Client: The site centres on a glycine at the end of a helix, in a response regulator receiver domain-containing protein from Aquabacter. The binder is a nanobody.

The target sequence is: MSDAPSILICDDEADLAAELGEYMSANGWIAMVATSAPDALAVLEGGVTPTCLLTDLRIAEYDGAELVTAARSLPPALQPQIFVMMTGHVVDASEAADFGVDLLYLKPIDPDAILGDICAALSRRNAGKVEG

The starting nanobody is: QVQLQESGGGLVQAGGSLRLSCAASGQTLSTYNMGWFRQAPGKEREFVALIRWRRGSTYYADSVQGRFTISRDNAETTVYLQMNSLKPEDTAVYYCAAILVQYTGGVTAKRYWGQGTQVTVSS

In silico complex, binder last:
């Protein structure tokens, strides 16, 4: 059963989110956009489980790290497989682990690099499931 | 807009049971995924259980797995949370949520909350 992978993009900058969503769709992904953290969380808590959650660190008055924390508190079957965060300022690479994400990027973003890294992370995760 | 009313909360001794009910006001719940959430004093609201109405699939937080059961009535107007083997850490205000997932132009979800019902588990 080859369902297309899906990505939920959470960013209050709608034009940028839409551009990334169009790029992902052109590459075979089902792209979904939420422009606020409460909307993104409502989607996840409602049982829509994207393959990847990609969130900006700052989403208006909300912190993207809080969204990731809330998503990780869900039952595993309702959690995205890959968590990605984007930020507008320089951060230490070790901070990805502090935010609980698999990938952390400094804006502006190269969509080819992000897609490649997400696919690699997904492949590593699927290999781990087979081995236990 | 759906309106929800919880009932069934109260004071119970550790090890006891309670059943919470969540009734829709004059509307069926078949278009919603229904959930229970809880918030203890000084803590953030946390997920407890979800039922996907159409498929009947149920999901539970690890902390309640095996002790709590979410279910729905045949008339599609009420969702329940059966809480067994209650512990003091289950003490919280419990909220019912109707979650409408919409796929127009992407995916969004709207959450409609009940007013909450207090559950207090004494040691």

How do they meet?

Consultant: That glycine, target Gly46, has no side chain, so the binder can approach its backbone closely. Numbering each chain sequentially, without an antibody scheme, binder Asn33 hydrogen-bonds to it, while Leu50 and Ile99 lie against it. Binder Phe47 and Tyr59 cover a nonpolar patch around target Leu78, and binder Arg45 and Arg111 form salt bridges with target Glu45. All structures and outcomes here are computed, so statements about binding describe the predicted interface, with no experiment behind them.

Client: What does V107M do, in the binder's CDR3?

Consultant: Predicted affinity falls. Val107 rests against target Met32 and Val43, whereas the methionine design has no reliable bound position. A longer, more flexible side chain may fit this nonpolar spot poorly. Valine stays.

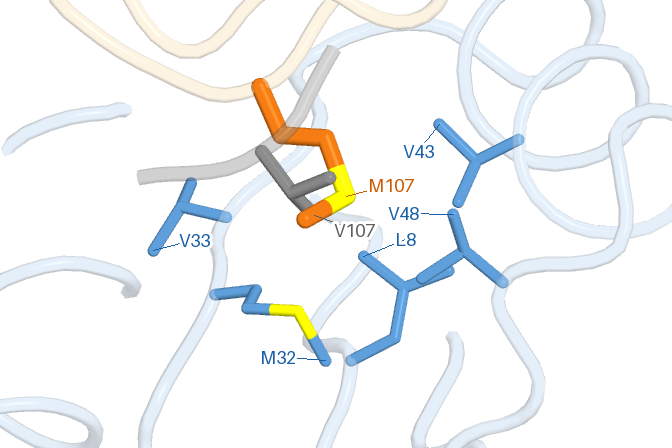
V107M near target Met32, Val33 and Val43, with the old side chain gray, the new one orange and target residues blue. The close-ups each come from a single predicted structure, whose polar contacts are dashed; only those that persist from model to model count as bonds in the text.

Client: And Y59W in CDR2, with I99R in CDR3?

Consultant: That design is predicted to bind much more weakly, so both are dropped. Tyr59 covers target Ala77 and Leu78, and Ile99 touches target Gly46; after the substitutions, the binder's placement is uncertain. The larger ring might crowd its patch, or arginine might bury an unpaired charge, but their effects cannot be separated.

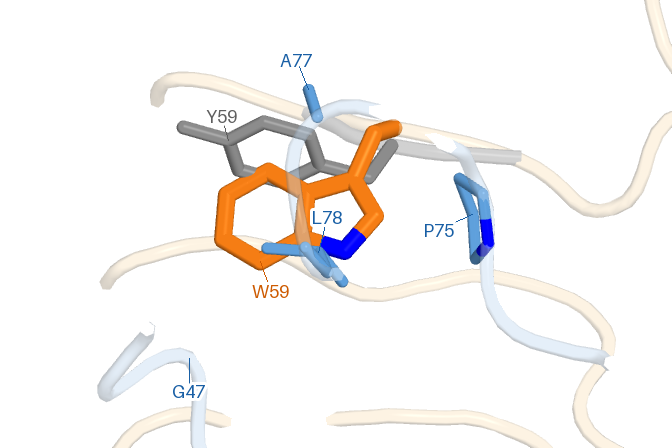
Y59W laid onto the earlier pose, near target Ala77 and Leu78.

Client: What about W53S, in CDR2?

Consultant: Predicted affinity rises, making this the best design so far. Neither tryptophan nor serine keeps a consistent contact with the target, so contacts don't explain the gain. Ser53 is carried forward.

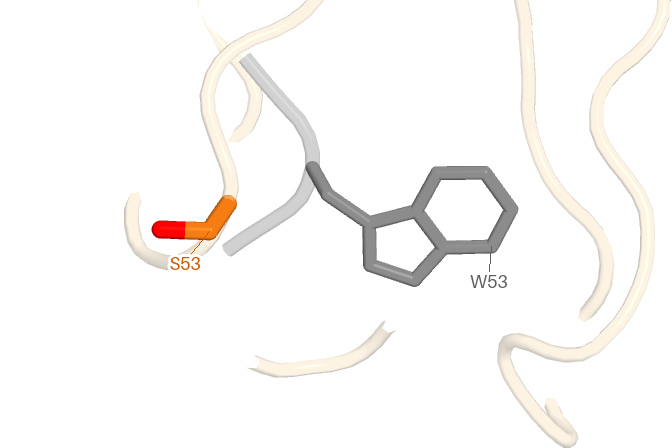
W53S, with no target residue near enough to be drawn.

Client: How does N33P in CDR1 fare with R111W in CDR3?

Consultant: Predicted affinity falls sharply, and neither is kept. No dependable complex emerges. Proline cannot donate Asn33's hydrogen bond to target Gly46, and tryptophan lacks the charge for Arg111's salt bridge with target Glu45, so either could contribute.

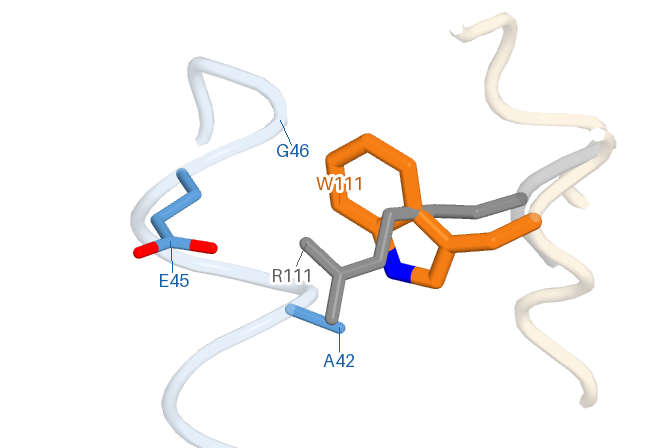
R111W overlaid on the earlier pose, beside target Ala42, Glu45 and Gly46.

Client: What happens with G106Y and R111Y, both in CDR3?

Consultant: The design is predicted to bind much more tightly and becomes the best design so far. Gly106 only grazes target Val33, while Tyr106 spreads across target Ala14, Val33 and Thr35. Tyr111 gives up the salt bridge with target Glu45, but stays against target Ala42 and hydrogen-bonds to the backbones of Ala42 and Gly46. Tyrosine offers both a flat ring and a hydroxyl, which may suit the exposed backbone at a helix end. Elsewhere, binder Leu50 picks up contact with target Leu78 relative to the preceding best, and binder Arg52 gains a hydrogen bond to target Thr49. The gain belongs to the pair.

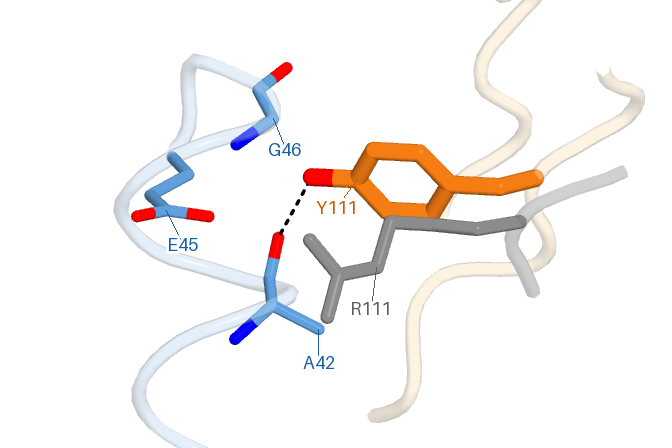
R111Y beside target Ala42, Glu45 and Gly46.

Client: Suppose we add R52K in CDR2 and V107I in CDR3?

Consultant: Predicted affinity rises, and both join the best design so far. Like arginine, Lys52 hydrogen-bonds to the backbone of target Gly47; it loses the bond to Thr49 but now lies against Gly47. Ile107 retains valine's contacts with target Met32 and Val43 and its backbone-to-backbone hydrogen bond with Val33, in a target strand. With one more carbon, it also reaches target Val48. Fuller packing plausibly helps, though lysine may contribute too.

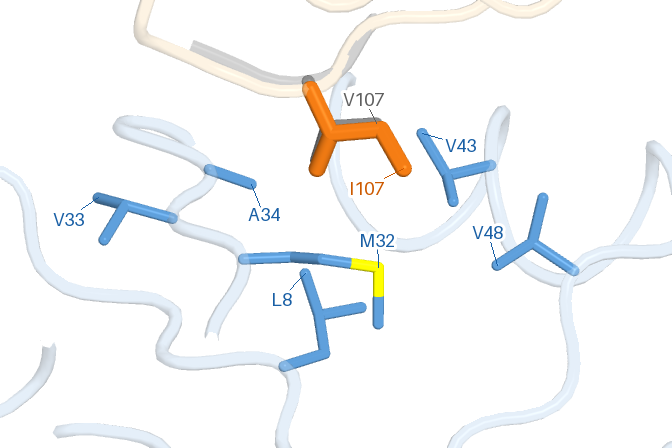
V107I among target Met32, Val33, Val43 and Val48.

Client: And I107V together with Y111Q?

Consultant: This one is predicted to bind more weakly, so Ile107 and Tyr111 stay. Val107 loses target Val48 while touching Ala34. Gln111 remains against target Ala42 but trades tyrosine's backbone hydrogen bonds for one to Glu45. Binder Val101 and Thr108 gain contacts with target Val43 and Asp39, respectively, while binder Leu50 leaves target Gly46 and Leu78. The new contacts apparently don't repay the losses.

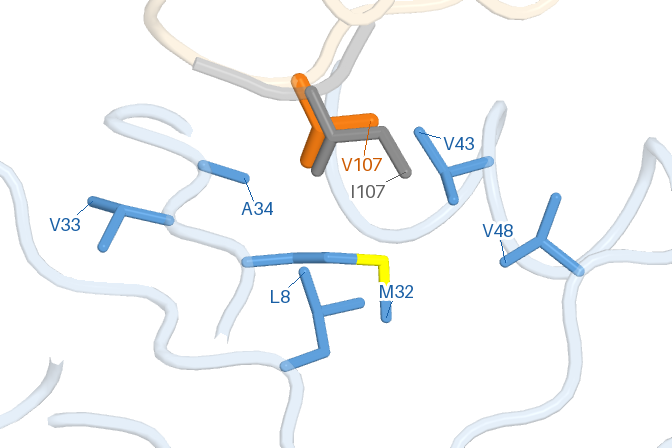
I107V among target Met32, Ala34, Val43 and Val48.

Client: What does Y106G do alone?

Consultant: Predicted affinity falls. The ring's contacts with target Ala14, Val33 and Thr35 shrink to a faint touch on Val33. This reversal isolates Tyr106 and shows that it contributes, probably by covering that surface and perhaps by making the loop less flexible. Tyrosine stays.

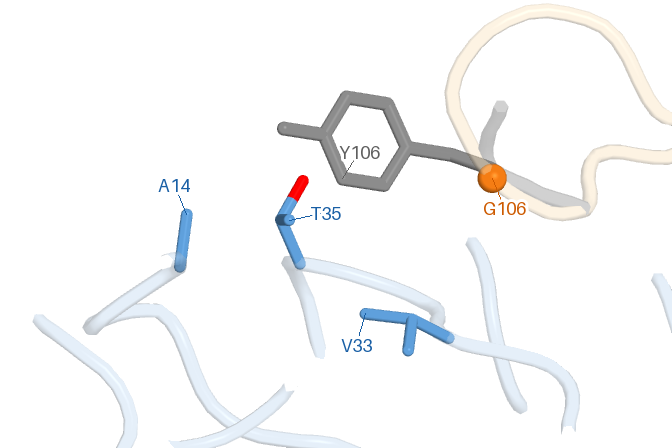
Y106G near target Ala14, Val33 and Thr35.

Client: How about Y59W paired with A109Y in CDR3?

Consultant: Much weaker binding is predicted, and both are discarded. Ala109 tucks against target Ala42 and Val43 on the helix, where tyrosine may lack room. Tryptophan might also upset Tyr59's fit on target Ala77 and Leu78. Without a trustworthy structure for this design, both explanations are tentative.

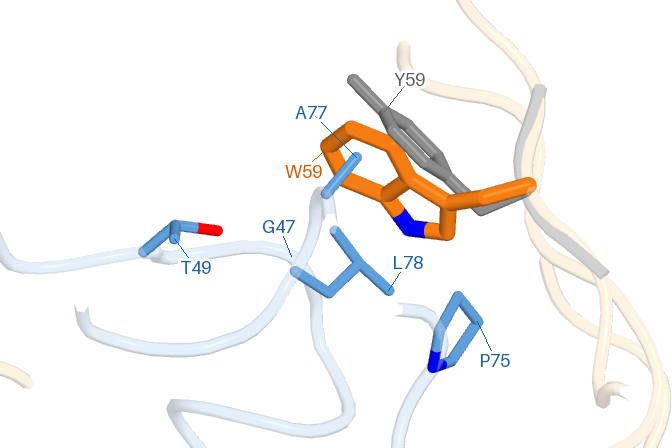
Y59W superimposed on the earlier pose, near target Pro75, Ala77 and Leu78.

Client: What comes of N33H with Y59L?

Consultant: Predicted affinity falls steeply, leaving the best design so far unchanged. The binder finds no convincing position. Histidine can hydrogen-bond, but may not match asparagine's geometry at target Gly46, and leucine lacks the flat ring that covers target Ala77 and Leu78. Either could be responsible.

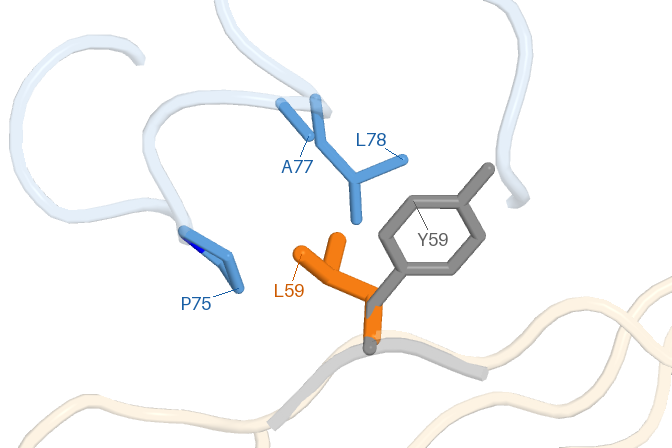
Y59L laid onto the earlier pose, beside target Pro75, Ala77 and Leu78.

Client: And I99V with I107L, both in CDR3?

Consultant: The pair is predicted to bind far more weakly and isn't kept. Val99 still touches target Gly46. Leu107 keeps target Met32, Val43 and the backbone bond to Val33, but loses Val48. Leucine branches farther from the backbone than isoleucine, which may matter here, although so small a change in contacts doesn't fully explain so large a fall.

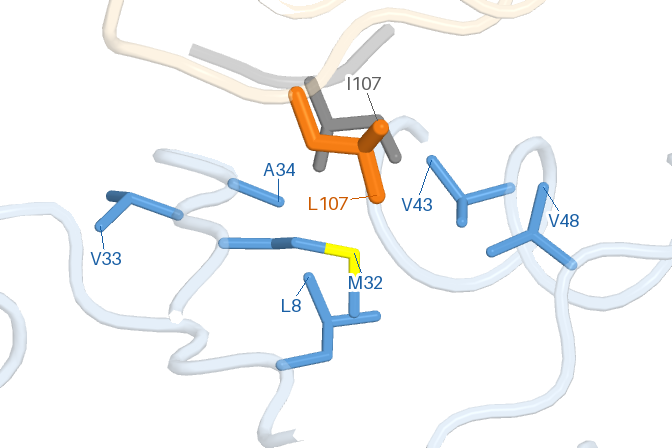
I107L among target Met32, Val33, Val43 and Val48.

Client: What about N33G by itself?

Consultant: Predicted affinity falls a long way, so Asn33 stays. Glycine removes the side chain that hydrogen-bonds to the backbone of target Gly46, and the bound arrangement becomes uncertain. That bond may anchor the binder, though glycine could also loosen CDR1.

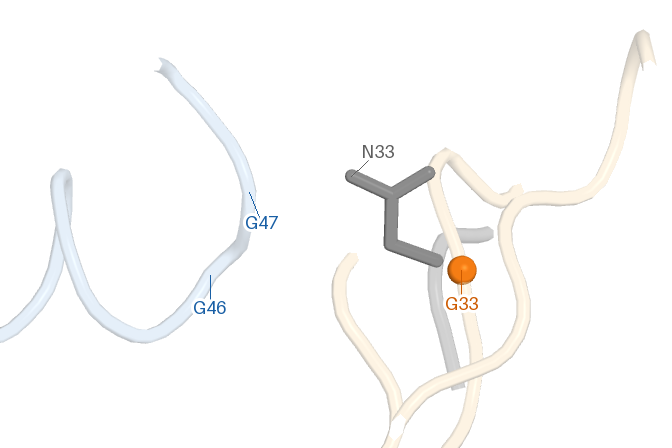
N33G overlaid on the earlier pose, next to target Gly46 and Gly47.

Client: How do Y59F and I107L fare together?

Consultant: There is a large fall in predicted affinity, and neither carries forward. Phe59 lacks tyrosine's hydroxyl but still covers target Ala77 and Leu78, while Leu107 again misses target Val48. Leucine's presence in two much poorer designs makes it a suspect, but neither design isolates it.

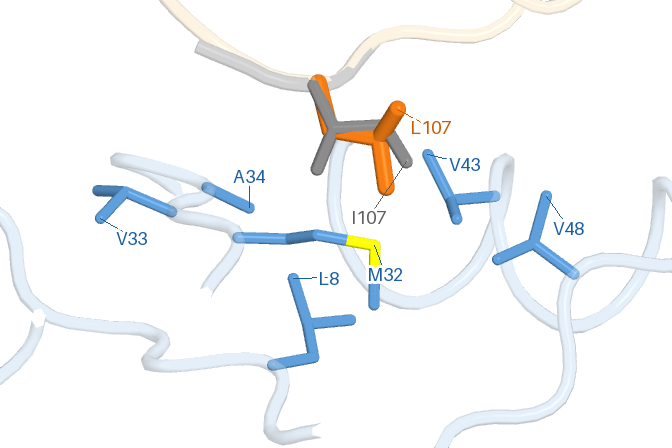
I107L beside target Met32, Val43 and Val48.

Client: What does L50S do, in CDR2?

Consultant: The design is predicted to bind much more weakly, so leucine stays. Leu50 spans target Gly46 and Leu78, and with serine the binder cannot be placed reliably. A small polar side chain probably leaves a gap in that nonpolar packing.

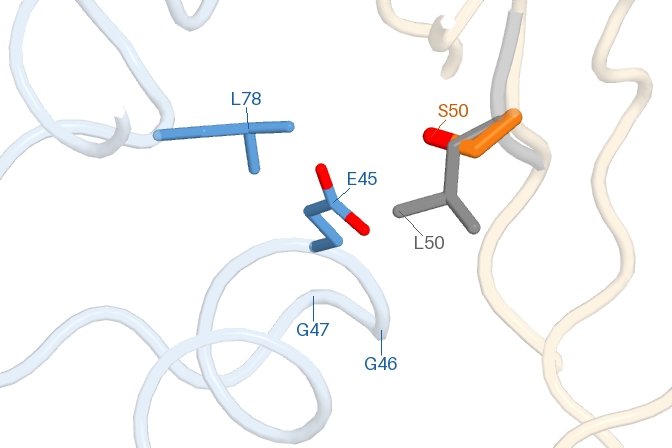
L50S superimposed on the earlier pose, near target Gly46 and Leu78.

Client: And I107F with Y111R?

Consultant: Predicted affinity falls sharply, and both are set aside. The complex is too uncertain to assign new contacts. Phenylalanine may be too bulky for isoleucine's place among target Met32, Val43 and Val48, and arginine may forfeit tyrosine's bonds to the backbone of target Ala42 and Gly46. The starting design accommodates Arg111, so arginine alone seems unlikely to explain the uncertain placement.

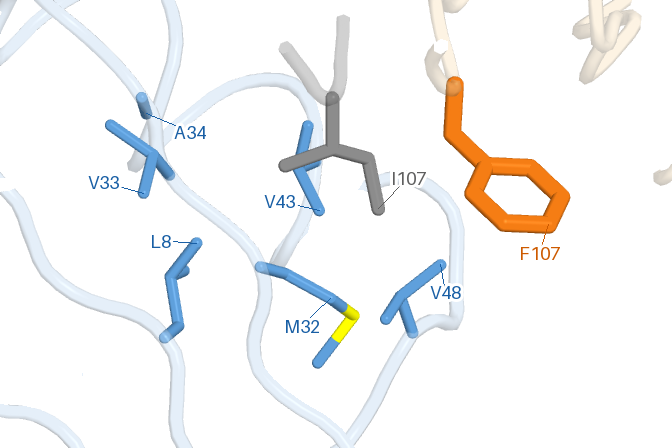
I107F laid onto the earlier pose, among target Met32, Val43 and Val48.

Client: Which design is best overall?

Consultant: The one carrying R52K, W53S, G106Y, V107I and R111Y. It is predicted to bind much more tightly than the start, with a confidently modelled interface.

Its sequence is: QVQLQESGGGLVQAGGSLRLSCAASGQTLSTYNMGWFRQAPGKEREFVALIKSRRGSTYYADSVQGRFTISRDNAETTVYLQMNSLKPEDTAVYYCAAILVQYTGYITAKYYWGQGTQVTVSS

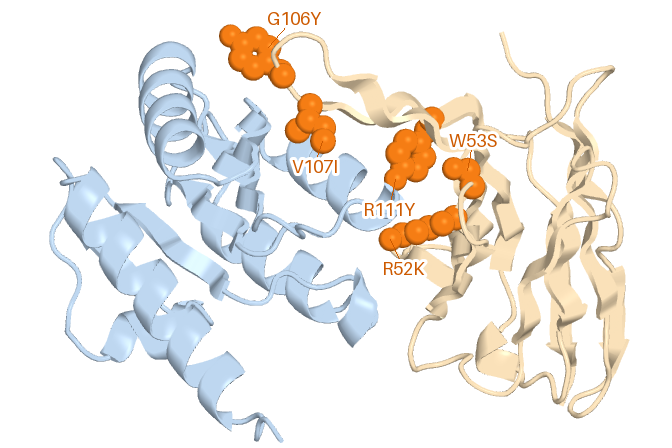
The whole final complex, with the target pale blue, the binder pale orange and side chains that differ from the start as orange spheres.

Client: So what does this target want from a binder?

Consultant: The predictions favor hydrogen bonds to the backbone around target Gly46, surrounded by closely fitted nonpolar side chains. Binder Asn33, Lys52 and Tyr111 supply those bonds, while Phe47, Leu50 and Tyr59 cover the patch around target Leu78. Along the target strand, the predictions favor tyrosine at binder position 106 and a compact, beta-branched isoleucine at 107. Single substitutions support Asn33, Leu50, Tyr106 and, for no evident contact reason, Ser53; the case for Lys52, Ile107 and Tyr111 rests on paired changes.

They disfavor glycine at binder position 33 or 106, serine at 50 and methionine at 107. Less certainly, since these come only in pairs, they argue against leucine or phenylalanine at 107, a charge at 99, a bulky ring at 109 and replacing Tyr59.